# Substitutions in a nanobody against a Veillonella protein

The target is a bacterial Pleckstrin homology domain-containing protein from Veillonella, possibly just one domain of it.

Target sequence: MLNYVESGTKKELYSHVLFDEAICFEFNAPRDVLVVTDKKIIAIDVQGLTGKKKEVLVIPFSKITAFSTETAGTFDFDLEVKIWASGIGLVEFTFLKGVKNFTELTKHLAKHIV

Starting nanobody, numbered sequentially along the chain: QVQLVESGGGLVQAGGSLRLSCAASGIESRAYRAAWYRQDPGKQRALVARIFVIGSTEYDDSVKGRFTISRDNAKNTVHLQMNSLKPEDTAVYYCNAKPFFQASEYWGQGTQVTVSS

Computed backbone of the complex, before any changes:
């Protein structure tokens, strides 16, 4: 479950894919980092027990064909964002219920995915 | 719904080859990590080979150089090419898929591989 953190909190994991852009949001889970800039989404999946292998998925806003947000059913505590991107299909992000800046994230995506 | 269907298992003599296939359906994303696991009677499933979203691979030491995991994105299938088979490779083999950033993991039904001496 992703939770809001201060932008740049785990920047060492994504600094190599930042170029001339602002870090707008960062969310973390134990093995996952989600960063949203003014140009793209950066999703990081930390692999293995030692954390030596990291998989970084970069999704430029220009390659997103649709996104959706939905609250899970009545008894669920999670929020979900779905992203459909050219060439890779669906990518889903699950957030803690009541996560800080979820509405602001949604507005940011709506502004930039044109 | 997500389904993983394994095929290609069977009986083979030592030194022979088999190609396991895993057909994935209901996974809308091409961004998933895939793996083959094996299970011996009374033991937990053990990793044999994994292929990451970016296409890099890792293998259990016992199969390095003999087994190759691969993916055909057009057919949404994952394969395990098993060469130079040994009797100790005998096990039930399971296909596994984990979509990027999702908590859910998916498993196939398993396919028996039996290597006779």
């Amino acid at each position: 479950m992703l939770n809001y953190v201060e932008s740049g909190t785990k920047k060492e994991l994504y600094s190599h894919v930042l170029f001339d852009e602002a870090i707008c949001f960062e969310f973390n889970a134990p093995r996952d980092v989600l960063v949203v800039t003014d140009k793209k989404i950066i999703a990081i999946d930390v692999q293995g027990l030692t954390g030596k292998k990291k998989e970084v998925l970069v999704i430029p806003f220009s390659k997103i064909t649709a996104f959706s947000t939905e609250t899970a059913g009545t008894f669920d505590f999670d929020l979900e964002v779905k992203i459909w991107a050219s060439g890779i299909g669906l990518v889903e992000f699950t957030f803690l219920k009541g996560v800080k800046n979820f509405t602001e994230l949604t507005k940011h995506l709506a502004k930039h995915i044109v | 719904q997500v389904q993983l269907v394994e095929s290609g298992g069977g009986l083979v003599q030592a030194g022979g080859s088999l190609r396991l296939s895993c057909a994935a359906s209901g996974i809308e994303s091409r961004a998933y990590r895939a793996a083959w696991y094996r299970q011996d009677p009374g033991k937990q499933r053990a990793l044999v080979a994994r292929i990451f979203v970016i296409g890099s691979t890792e293998y259990d030491d016992s199969v390095k150089g003999r087994f190759t995991i691969s993916r055909d994105n057009a057919k949404n299938t994952v394969h395990l090419q098993m060469n130079s088979l040994k009797p100790e490779d005998t096990a039930v083999y399971y296909c596994n898929a984990k979509p990027f950033f999702q908590a859910s993991e998916y498993w196939g039904q398993g396919t028996q591989v039996t290597v006779s001496s």

Every structure and binding outcome here is a computed prediction; nothing was measured.

## Phe101Tyr

Problem: In the starting binder, our current lead, CDR3 residue Phe101 nestles among target residues including Val33, Leu34, Ile44 and Phe93. Does Phe101Tyr damage binding?

Solution: It does; predicted binding suffers, and no reliable pose emerges. The added hydroxyl may suit this largely nonpolar pocket poorly.

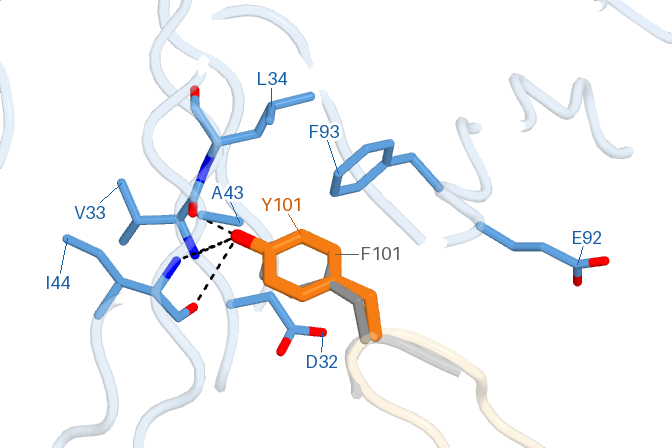
Phe101Tyr near target Val33, Leu34 and Phe93, with the old side chain gray, the new one orange and target residues blue. Throughout, dashed lines are the polar contacts of just the one model drawn; the description keeps to bonds found in a majority of the models.

## Ser29Trp

Problem: Binder Ser29, in CDR1, touches target Leu90 and hydrogen-bonds to its backbone. Is Ser29Trp worse than the current lead?

Solution: Yes, it is predicted to be worse, with no dependable placement. Tryptophan is probably too bulky beside this strand.

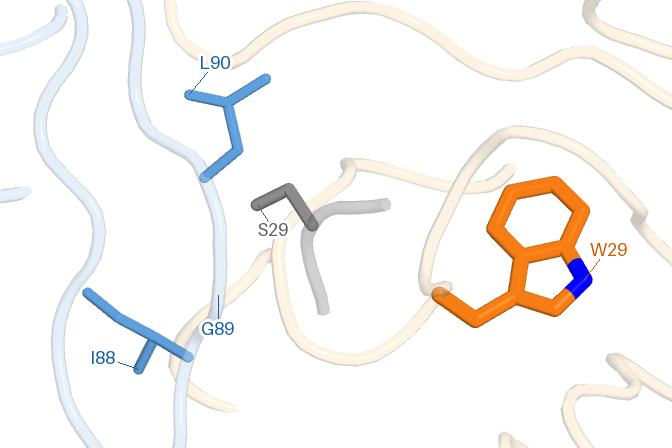
Ser29Trp, laid onto the lead's pose, near target Ile88, Gly89 and Leu90.

## Ser29Pro

Problem: Ser29Pro replaces the same partner of target Leu90. True or false: this mutant would outperform the current lead.

Solution: False, it is expected to underperform, and its pose is uncertain. Proline lacks both the hydroxyl and a backbone NH, which may prevent bonding to the strand.

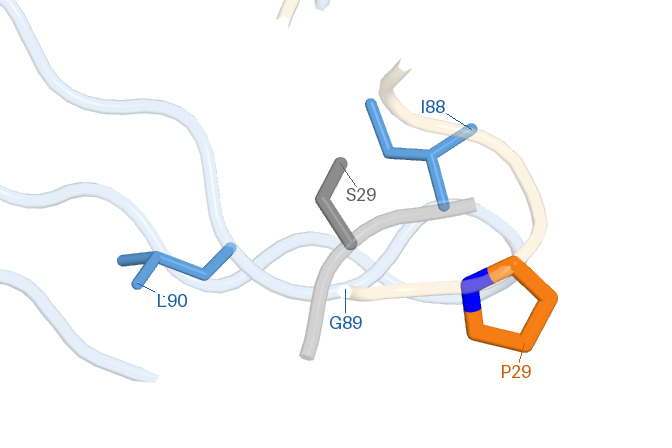
Ser29Pro, laid onto the lead's pose, near target Ile88, Gly89 and Leu90.

## Phe100His

Problem: Binder Phe100, in CDR3, lies across target Ala43, Ile44, Asp45, Glu55 and Leu57. Would dropping Phe100His from the panel mean missing a better binder?

Solution: No, drop it; predicted binding declines, without a convincing pose. Histidine may be too polar here.

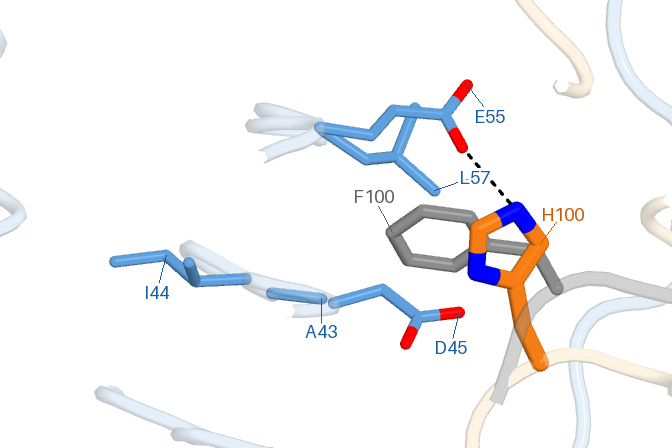
Phe100His near target Ala43, Asp45 and Leu57.

## Phe100Leu

Problem: I'm curious whether Phe100Leu, replacing the ring over that same target patch, holds more firmly than the current lead.

Solution: No, about as firmly in the prediction, so Phe100 stays. Leucine touches only target Asp45, and binder Phe101 loses some contacts. Nonpolar character may matter more than coverage.

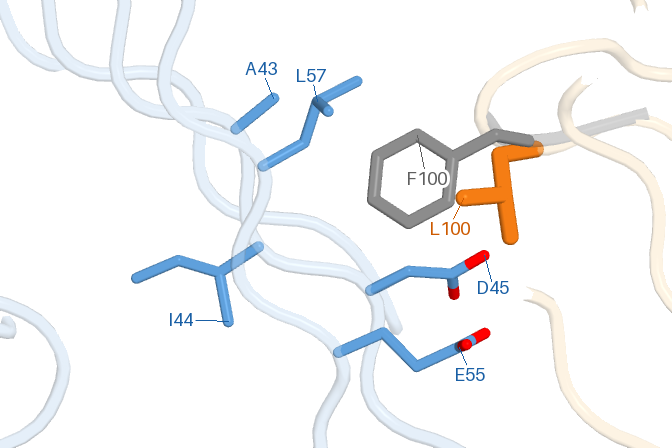
Phe100Leu near target Ala43, Asp45 and Leu57.

## Gln102Asn

Problem: Binder Gln102, in CDR3, rests against target Glu92. Assess whether Gln102Asn damages binding.

Solution: It does; modelled binding suffers, and the pose is unresolved. The shorter amide may not reach the strand.

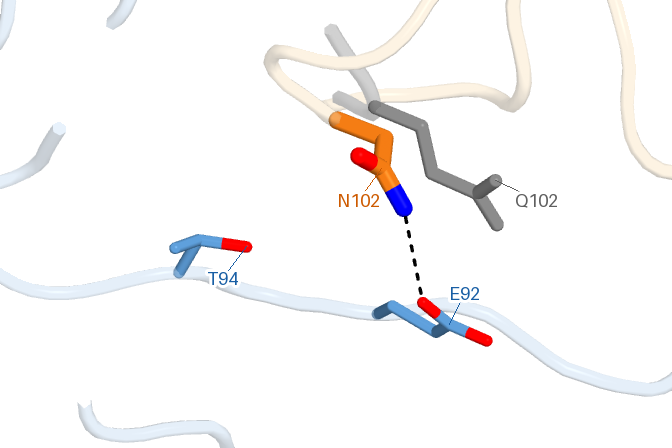
Gln102Asn near target Glu92 and Thr94.

## Ser29Gly and Arg33Tyr

Problem: In the binder's CDR1, Ser29 bonds to target Leu90 and Arg33 to target Gln47. Is the Ser29Gly, Arg33Tyr mutant worse than the current lead?

Solution: No, it is predicted to be far better and becomes the current lead. The pose shifts: binder Gly29 and Ala31 bond backbone to backbone with target Leu90, and binder Arg30 forms a salt bridge with target Glu92. Binder Tyr33 touches target Leu49 and Asp45, bonding to the latter's backbone. Closer strand pairing may help, but neither substitution alone can be credited.

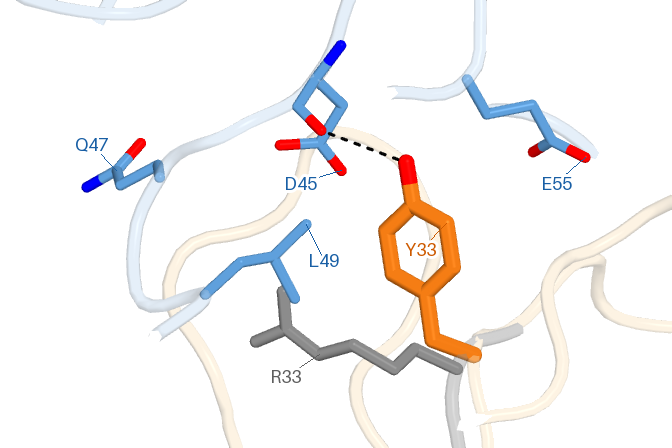
Arg33Tyr near target Asp45, Gln47 and Leu49.

## Phe101Tyr and Ala103Thr

Problem: Binder Phe101 fills its pocket, while nearby Ala103 grazes target Gln47. True or false: Phe101Tyr with Ala103Thr would outperform the current lead.

Solution: False, it is predicted to fall far behind. Binder Tyr101 bonds to the backbones of target Val33 and Leu34, Thr103 makes no lasting contact, and contacts with target Leu49 are lost. The new bonds may not repay burying a hydroxyl, though threonine could share the blame.

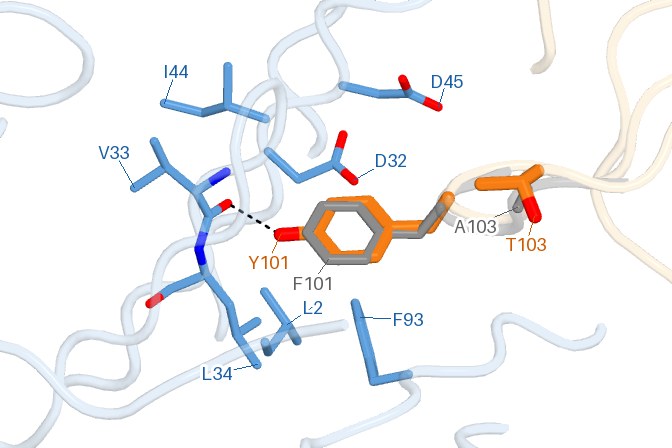
Phe101Tyr and Ala103Thr, with target Val33, Leu34 and Asp45.

## Thr57Val

Problem: Binder Thr57, in CDR2, bonds through its backbone to target Lys53. Would skipping Thr57Val mean missing a better binder?

Solution: No, predicted binding is about the same, and Thr57 stays. Valine keeps the backbone bond, suggesting the hydroxyl is dispensable.

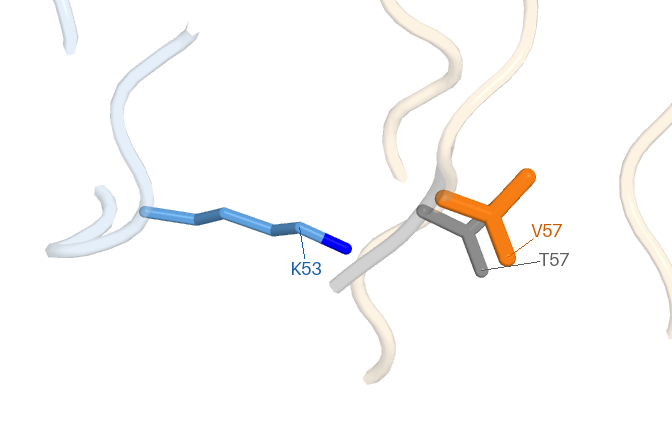
Thr57Val near target Lys53.

## Glu58Lys and Glu105Gly

Problem: Binder Glu58, following Thr57, contacts target Gly51 and Lys53; binder Glu105, in CDR3, brushes target Gly48. Does Glu58Lys with Glu105Gly hold the target more firmly?

Solution: No, less firmly in the model. Binder Lys58 brings positive charge close to target Lys53, and Gly105 has no stable contact. Repulsion is plausible, although the substitutions are not separated.

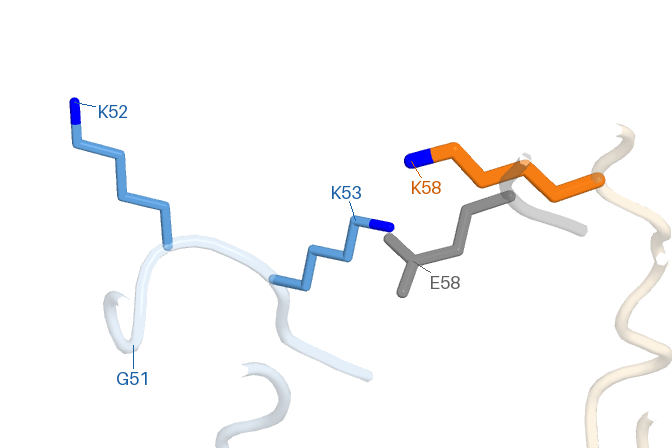
Glu58Lys near target Gly51, Lys52 and Lys53.

## Gly29Ile and Ala31Ile

Problem: Binder Gly29 and Ala31 both pair with target Leu90's backbone. Assess whether Gly29Ile with Ala31Ile damages binding.

Solution: It does; predicted binding suffers badly, leaving no trustworthy pose. Either branched side chain could push the backbones apart.

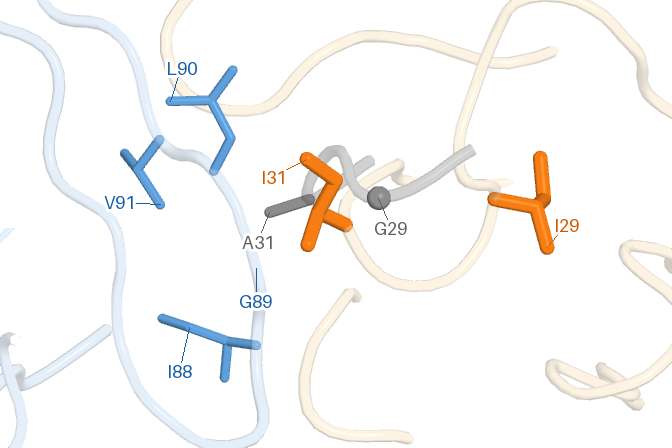
Gly29Ile and Ala31Ile, laid onto the lead's pose, near target Ile88, Leu90 and Val91.

## Ala31Tyr

Problem: Ala31Tyr changes just one of those partners of target Leu90. Is it worse than the current lead?

Solution: Yes, far worse by prediction, with no settled pose. Position 31 probably has little room for bulk.

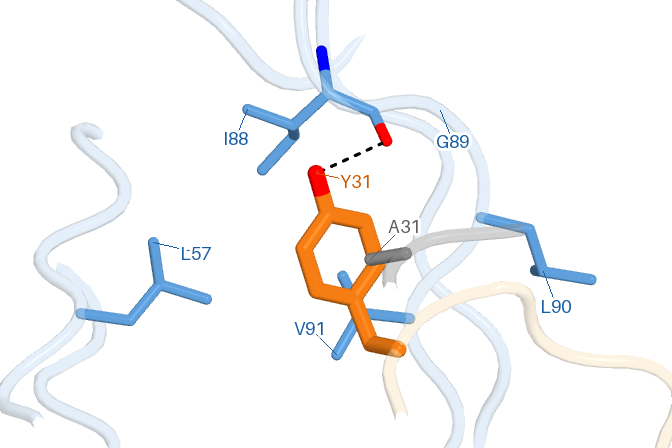
Ala31Tyr near target Leu57, Ile88 and Leu90.

## Ser56Arg

Problem: Binder Ser56, in CDR2, only skims target Lys53 and Glu55. True or false: Ser56Arg would outperform the current lead.

Solution: False, it is expected to do far worse and cannot be placed reliably. Crowding or repulsion from target Lys53 is possible, but serine's faint contacts do not explain the drop.

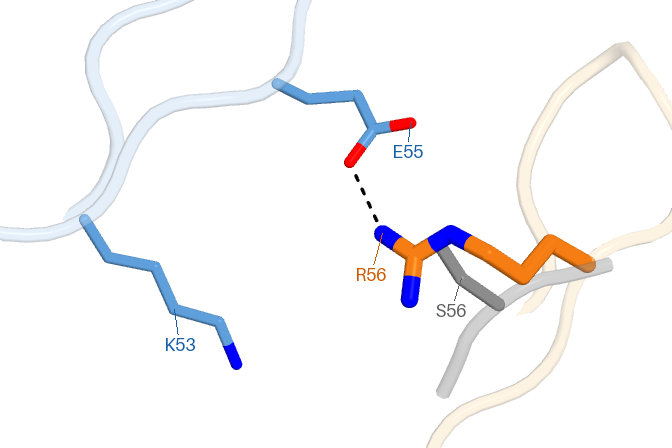
Ser56Arg near target Lys53 and Glu55.

## Phe101Gly

Problem: Binder Phe101 occupies the pocket and bonds through its backbone to target Asp45. I'm tempted to drop Phe101Gly. Would I miss a better binder?

Solution: No, it is predicted to bind about the same, so the lead stands. Glycine vacates the pocket but keeps the backbone bond. The pose shifts, bringing binder framework residue Tyr37 against target Leu49, which may compensate.

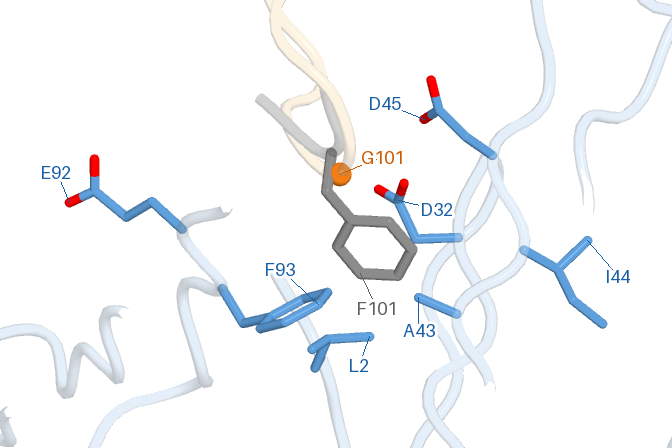
Phe101Gly near target Ile44, Asp45 and Phe93.

## Gly29Ser and Phe52Ser

Problem: Binder Gly29 pairs with target Leu90, and binder Phe52, in CDR2, covers target Lys53, Lys54 and Glu55. I wonder whether Gly29Ser with Phe52Ser binds more firmly.

Solution: No, the prediction is less firmly. Binder Ser29 bonds to target Leu90 without backbone pairing, and Ser52 trades packing for a hydrogen bond to target Glu55. Either loss could be responsible.

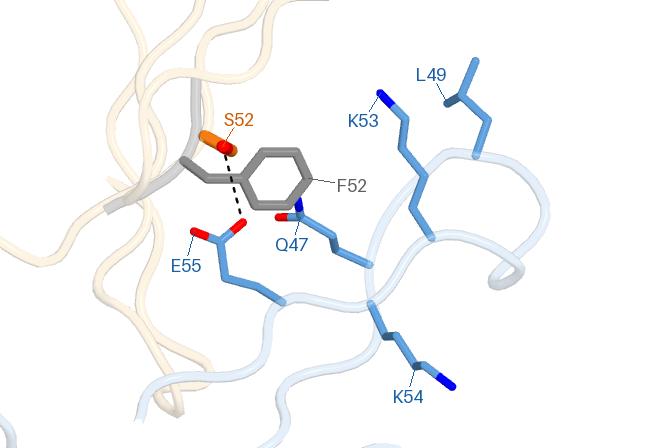
Phe52Ser near target Lys53, Lys54 and Glu55.

## Phe101Met

Problem: Binder Phe101 reaches target Leu2, Val33 and Leu34, as well as Ile44 and Phe93. Does Phe101Met damage binding?

Solution: It doesn't; predicted binding improves, making this the current lead. Methionine gives up those first three contacts but keeps target Asp32, Ala43, Ile44, Phe93 and the backbone bond to Asp45. A flexible nonpolar chain may fit more comfortably than a ring, which could also explain why glycine ties with phenylalanine.

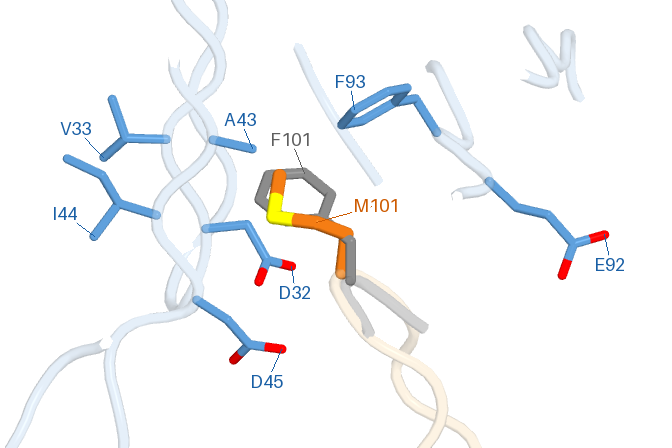
Phe101Met near target Ile44, Asp45 and Phe93.

## Ile54Thr

Problem: Binder Ile54, in CDR2, bonds to target Glu55 through its backbone alone. Is Ile54Thr worse than the current lead?

Solution: No, it is computed to be better and becomes the current lead. Threonine keeps that bond and adds one from its hydroxyl, likely suiting the acidic partner. Binder Ala31 also gains contact with target Ile88, and binder Tyr37 with target Leu49.

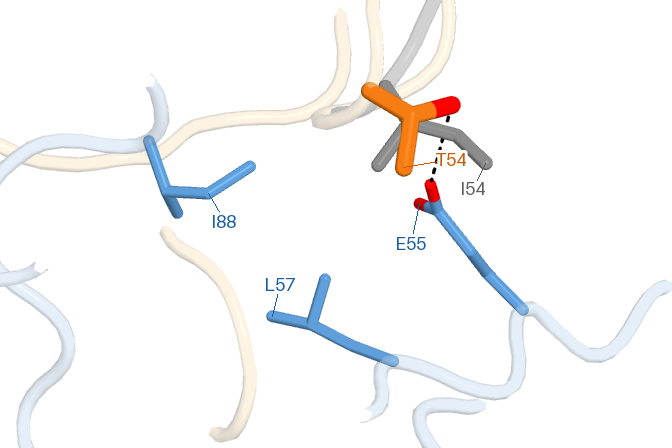
Ile54Thr near target Glu55, Leu57 and Ile88.

## Ser104Pro

Problem: Binder Ser104, in CDR3, makes no consistent target contact. True or false: Ser104Pro would outperform the current lead.

Solution: False, it is predicted to be far worse, with no credible pose. Contacts cannot explain this; proline may distort the loop carrying binder residues 100 to 102.

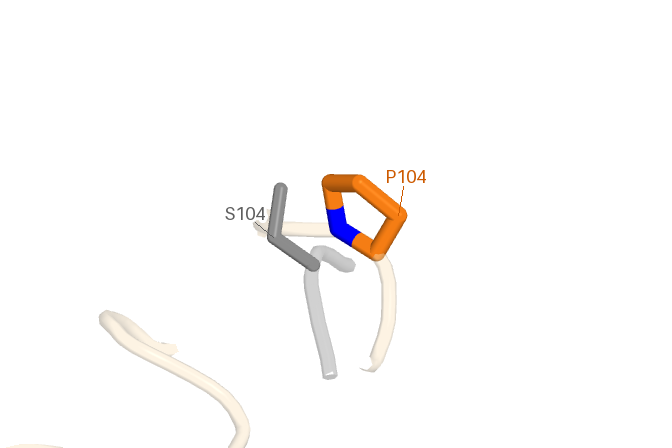
Ser104Pro, with no target residue close enough to draw.

## Arg50Ser and Phe52Pro

Problem: In the binder's CDR2, Arg50 leans on target Lys53, and Phe52 on target Gln47, Lys53 and Glu55. Would dropping Arg50Ser with Phe52Pro mean missing a better binder?

Solution: No, predicted binding is about the same, and the lead stands. Binder Ser50 grazes target Lys53, while Pro52 touches only target Glu55. New packing between binder Glu58 and target Lys53 may offset the losses.

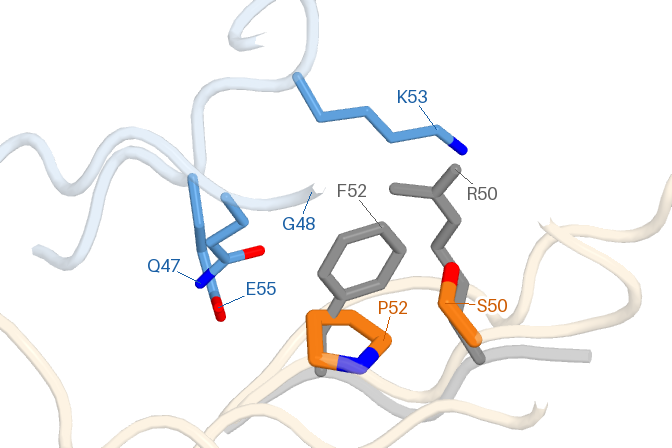
Arg50Ser and Phe52Pro near target Gln47, Lys53 and Glu55.

## What this target wants

The best design carries Ser29Gly, Arg33Tyr, Ile54Thr and Phe101Met. It has a confidently modelled interface and is predicted to bind far better than the start.

Final sequence: QVQLVESGGGLVQAGGSLRLSCAASGIEGRAYYAAWYRQDPGKQRALVARIFVTGSTEYDDSVKGRFTISRDNAKNTVHLQMNSLKPEDTAVYYCNAKPFMQASEYWGQGTQVTVSS

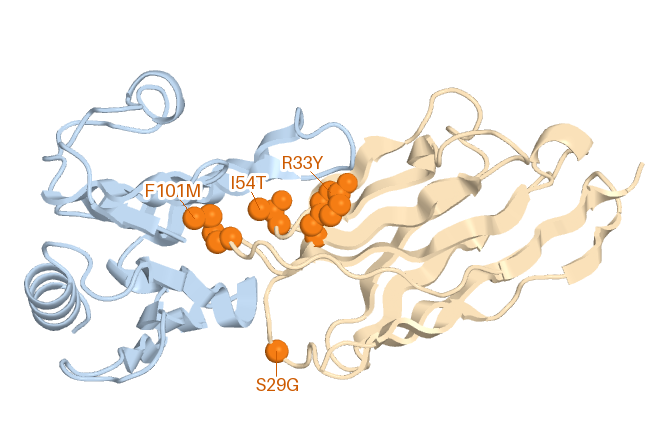
The final complex, with the target pale blue, the binder pale orange and the changed side chains as orange spheres.

In CDR1, the predictions favor small residues, Gly29 and Ala31, pairing with target Leu90's backbone. The favored pose also puts binder Arg30 opposite target Glu92, Tyr33 against target Gln47, and framework Tyr37 and Trp107 against target Leu49.

In and beside CDR2, they favor a hydroxyl at 54 for target Glu55 and keeping Glu58 opposite target Lys53. Binder positions 50, 52 and 57 appear more forgiving.

In CDR3, they favor a nonpolar residue at 100, flexible methionine at 101 by target Ile44 and Phe93, and glutamine at 102 reaching target Glu92 and Thr94. Binder Lys98 adds a salt bridge to target Asp45.

They disfavor bulk at binder positions 29 and 31, proline at 29 or 104, histidine at 100, tyrosine at 101, arginine at 56 and probably positive charge at 58.